Interviewer: The target is flagellar assembly protein H from Nitrincola: MISADDEERRLAFVRQRAMHDEATLLKEAREGGFEQGIAQGLEKGRQAQMSETALKLIVRTEMDDVMIAELSGLSVGQVEQLRLKANH

The starting antibody Fv, numbered sequentially along its heavy (HC) and light (LC) chains, is: VH: EVQLQQSGAELVKPGASVKLSCTASGFTFTSNMVHWVKQRPEQGLEWIGRIYPKYQLPKYDPKFQGKATITADTSSNAAYLQLSSLTSEDTAVYFCARSEGVIRYWGQGTLVTVSS VL: DIVLTQSPASLAVSLGQRATISCRASESVSFLGITLLHWYQQKPGQPPKLLIYRASNRESGIPTRFSGSGSRTDFTLTINPVEADDVATYYCQQGLSRPAAFGGGTKLEIK

All structures and binding outcomes here are computer predictions, not measurements.

Does the LC G95->S variant gain or lose affinity?

Designer: Neither; predicted affinity is unchanged. This CDR-L3 position hydrogen-bonds to target E62 backbone to backbone, which serine does too. The starting design stays the parent, since only improvements carry forward.

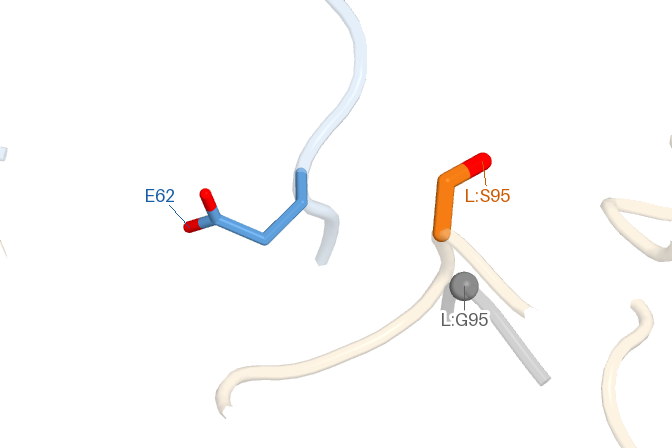
LC G95->S beside target E62, with the old side chain gray, the new one orange and the target blue. Only one of the repeated predictions is pictured each time, with dashes for its possible hydrogen bonds; the text follows the consensus of the predictions, so the two can differ.

Interviewer: What happens to binding with HC Y52->S?

Designer: It is predicted to go down. This CDR-H2 tyrosine lies against target D65 and R83 and hydrogen-bonds to D65's side chain and backbone. Serine, probably too short to reach, keeps no lasting contact.

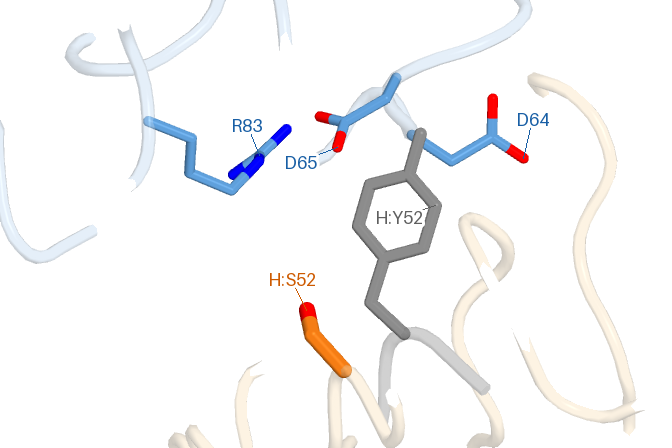
HC Y52->S with target D64, D65 and R83.

Interviewer: Do HC S99->R, LC L96->G and LC R98->V together improve or spoil binding?

Designer: Neither, in the prediction. The binder shifts, and LC V98 still touches target E62 but loses arginine's salt bridge there and its hydrogen bond to target H88. HC K59 now pairs with E62, while HC R99 and LC G96 bond to its backbone, which may compensate.

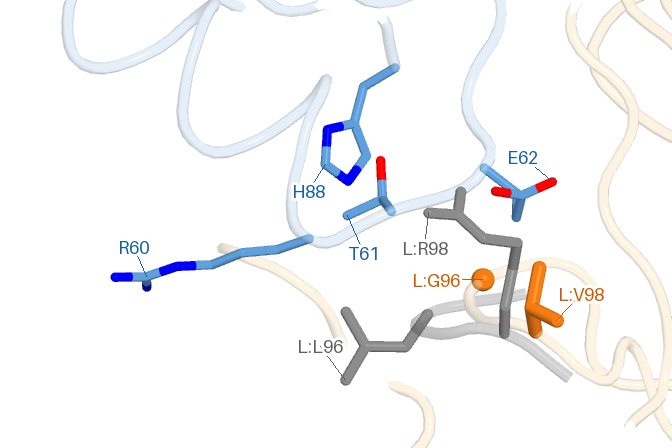
LC L96->G and R98->V with target R60, T61, E62 and H88.

Interviewer: Will the target be bound less tightly after LC L96->H?

Designer: No, about equally tightly, as modelled. The position's backbone hydrogen bond moves from target T61 to E62, and such a bond needs no particular side chain. New bonds from HC S31 to target E80 and HC Y52 to target R83 bring no evident benefit.

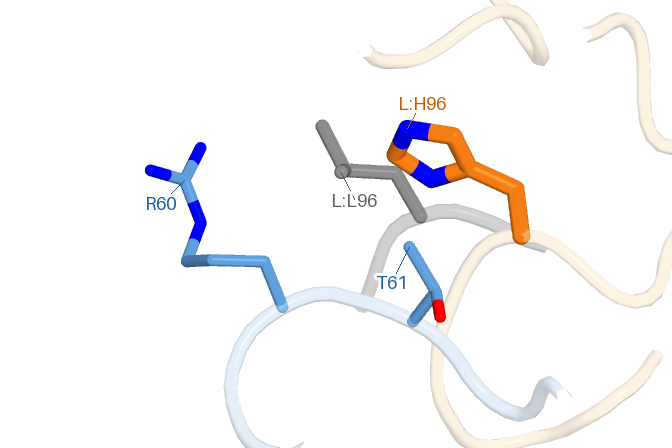
LC L96->H near target R60 and T61.

Interviewer: If HC K59->H, LC R54->D and LC R98->K were the only differences from the parent, would binding remain the same?

Designer: Yes, it is expected to stay about level. HC 59 gives up target N87 and H88 and only grazes E62. LC 98 trades its salt bridge for hydrogen bonds to the backbone of target I58, V59 and R60, perhaps balancing the losses. LC 54 stays uninvolved.

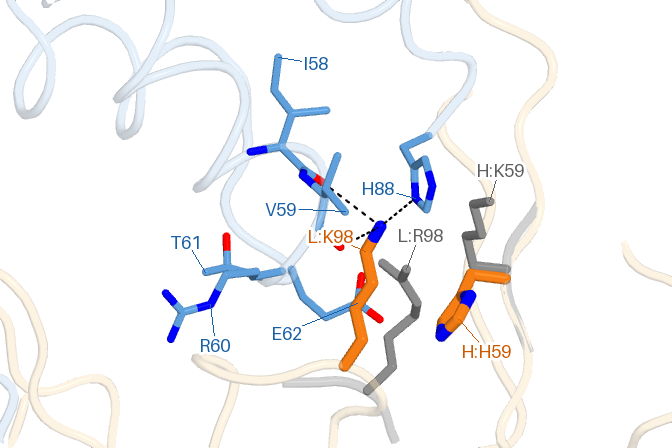
LC R98->K and HC K59->H with target I58 through E62 and H88, the old binder overlaid on the new pose.

Interviewer: What's the effect of LC L36->A?

Designer: Neutral, by prediction. Alanine loses this CDR-L1 leucine's contacts with target T61 and M63, while HC S31 gains a hydrogen bond to target E80. Either the leucine contributes little or that bond offsets its loss.

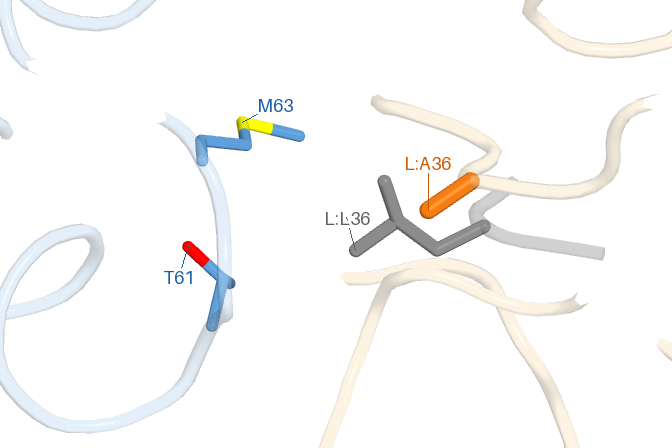
LC L36->A beside target T61 and M63.

Interviewer: Does HC N32->K gain or lose affinity?

Designer: Computed affinity holds steady. The CDR-H1 asparagine only brushes target D64, and lysine brushes D64 and V66. The opposite charges form no salt bridge, so proximity alone seems insufficient.

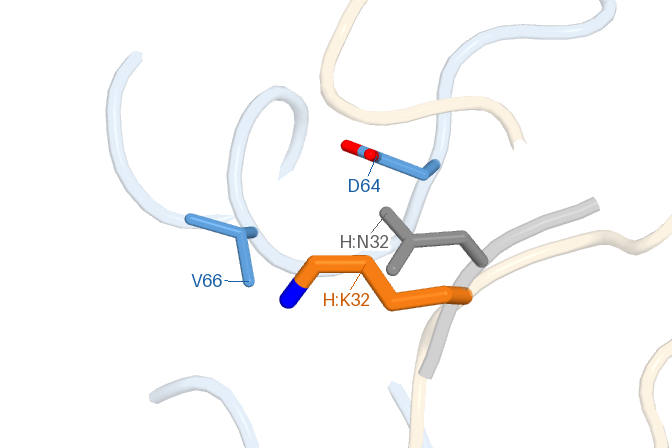
HC N32->K near target D64 and V66.

Interviewer: What happens with HC Y52->N, LC L32->F and LC I34->E?

Designer: Predicted binding goes down, and the binder repositions. HC N52 loses the hydrogen bonds to target D65. LC F32 reaches target T53 as well as L57, while LC E34 leaves target M63 and sets a charged side chain against hydrophobic L71. Losing the tyrosine is a plausible cause, given the serine result, but this trial cannot separate the edits.

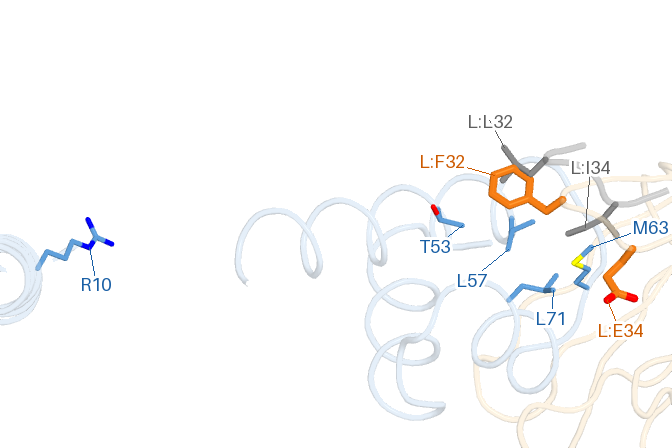
LC L32->F and I34->E with target T53, L57, M63 and L71.

Interviewer: Do HC Q56->D, HC L57->E and LC A100->S tend to improve or spoil binding?

Designer: They seem to do neither in the model. HC 57 exchanges leucine's packing against target N87 and H88 for a hydrogen bond to N87, and the other edited positions make no stable contact. HC R50 and K59 also release H88, suggesting that the target's tail is a forgiving site.

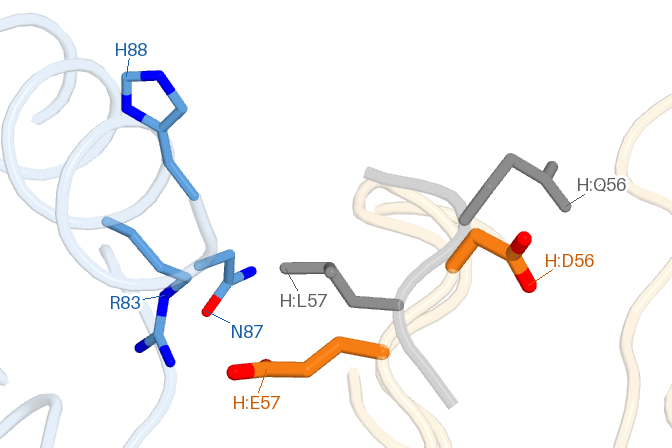
HC L57->E and Q56->D with target R83, N87 and H88.

Interviewer: Will the target be held less tightly after LC R98->K alone?

Designer: No, it is predicted to be held about as tightly. Lysine keeps the positive charge, the salt bridge to target E62 and the hydrogen bond to target H88.

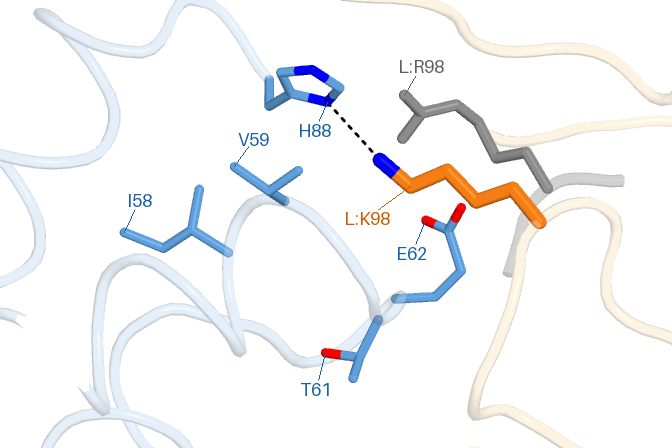
LC R98->K with target I58, V59, T61, E62 and H88.

Interviewer: If LC Y53->I were the only difference, would binding remain the same?

Designer: Yes, roughly, as computed. Neither residue at this framework position engages the target consistently. The binder moves and HC S99 gains a hydrogen bond to target D64, without a clear advantage.

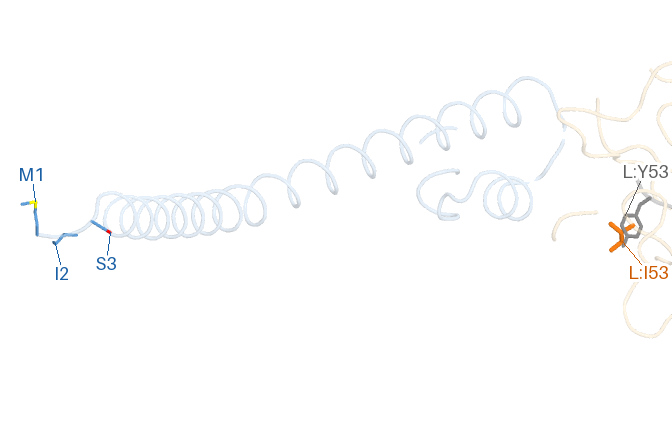
LC Y53->I with target M1, I2 and S3.

Interviewer: What's the effect of LC Y53->L, R54->I and L96->E?

Designer: Negative, the prediction says, so the starting design is still the parent. In an altered pose, LC L53 and I54 meet target F34, and LC E96 forms a salt bridge with target R60. However, HC Y52 loses its bond to the side chain of target D65. That may outweigh the new contacts, though no single edit can be blamed.

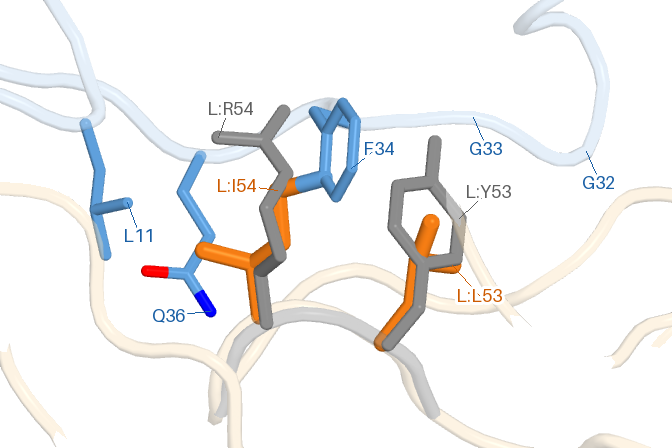
LC R54->I and Y53->L with target L11, G32, G33, F34 and Q36, the old binder overlaid on the new pose.

Interviewer: Does LC F31->E gain or lose affinity?

Designer: It gains predicted affinity and becomes the parent. The CDR-L1 phenylalanine rests against target K56, L57 and R60. Glutamate contacts target L57 and M63, and LC L36 picks up target M67. An acid may suit the positive neighbourhood of K56 and R60, but no salt bridge appears, so the contacts don't fully explain the gain.

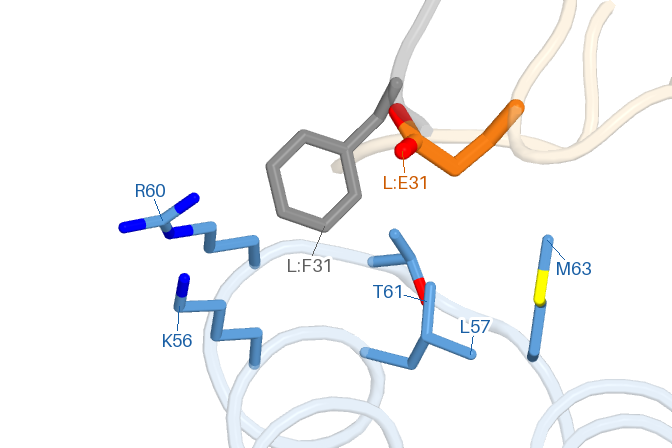
LC F31->E with target K56, L57, R60, T61 and M63.

Interviewer: What happens when HC S99->F, LC S97->V and LC R98->A are added to that parent?

Designer: Modelled binding goes up, and all three carry forward. In CDR-H3, HC F99 settles against target D64, where serine has no lasting contact, and HC M33 joins it. LC 97 stays peripheral. LC A98 still touches target E62, while HC K59 supplies a salt bridge in place of arginine's. The added packing may help, since a similar bridge exchange earlier brings no gain, but no edit is isolated.

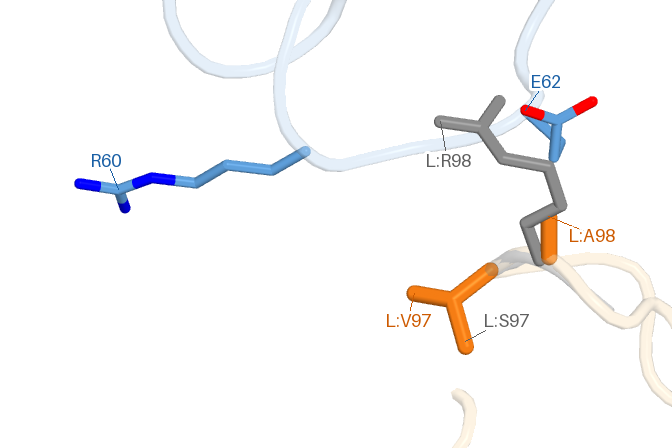
LC R98->A and S97->V beside target R60 and E62.

Interviewer: Do HC R50->H, LC E31->D and LC I34->G improve or spoil binding?

Designer: They are predicted to spoil it badly. In the parent, HC R50 pairs with target E62, LC E31 touches target L57 and M63, and LC I34 meets target L71. The variant cannot be placed reliably, so its contacts are unknown. Histidine is mostly uncharged, aspartate is shorter and glycine has no side chain, so several supports may fail together.

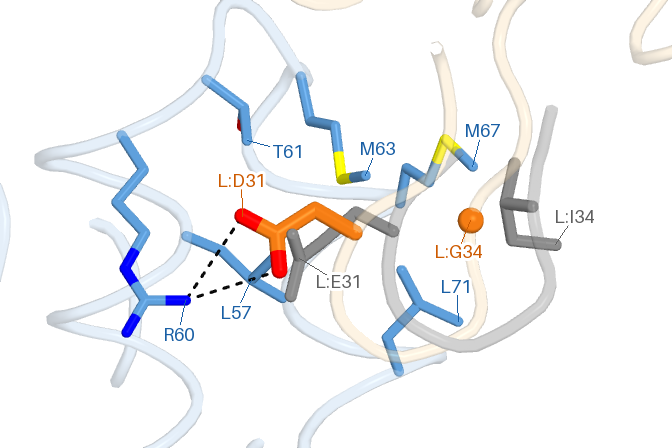
LC E31->D and I34->G with target L57, R60, T61, M63, M67 and L71.

Interviewer: Which design is best overall?

Designer: The one carrying HC S99->F with LC F31->E, S97->V and R98->A. It is predicted to bind far better than the start, with moderate confidence in its interface: VH: EVQLQQSGAELVKPGASVKLSCTASGFTFTSNMVHWVKQRPEQGLEWIGRIYPKYQLPKYDPKFQGKATITADTSSNAAYLQLSSLTSEDTAVYFCARFEGVIRYWGQGTLVTVSS VL: DIVLTQSPASLAVSLGQRATISCRASESVSELGITLLHWYQQKPGQPPKLLIYRASNRESGIPTRFSGSGSRTDFTLTINPVEADDVATYYCQQGLVAPAAFGGGTKLEIK

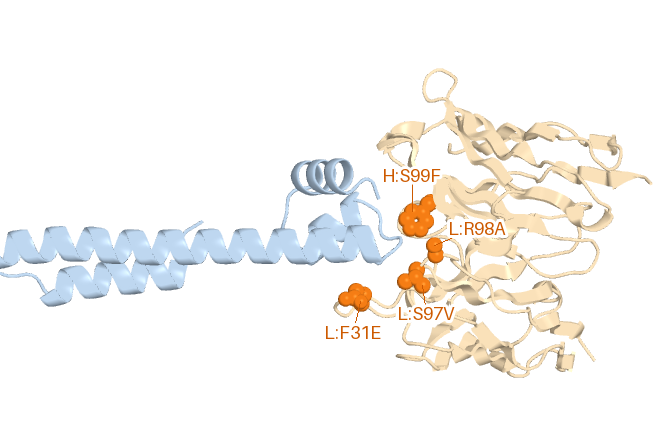
The whole final complex, with the target pale blue, the binder pale orange and side chains that differ from the start as orange spheres.

Interviewer: What does this target want from a binder?

Designer: The predictions favor a grip centred on the target's acidic stretch from E62 to D65. That means tyrosines at HC 52 and 55 to hydrogen-bond with target D65 and lie against R83, positive side chains at HC 50 and 59 for target E62, and bulky nonpolar ones at HC 33 and 99 against target D64. Of these, only HC Y52 is backed by a single-edit trial.

In CDR-L1, they favor glutamate over phenylalanine at LC 31, with hydrophobic LC 32 and 34 meeting target L57 and L71. LC 36, 95 and 98 and HC 57 appear tolerant. They argue against shrinking HC Y52 and, less certainly because the edits come in groups, against removing HC R50's charge, making LC 34 acidic or tiny, or gaining outlying contacts at the cost of the bond to target D65.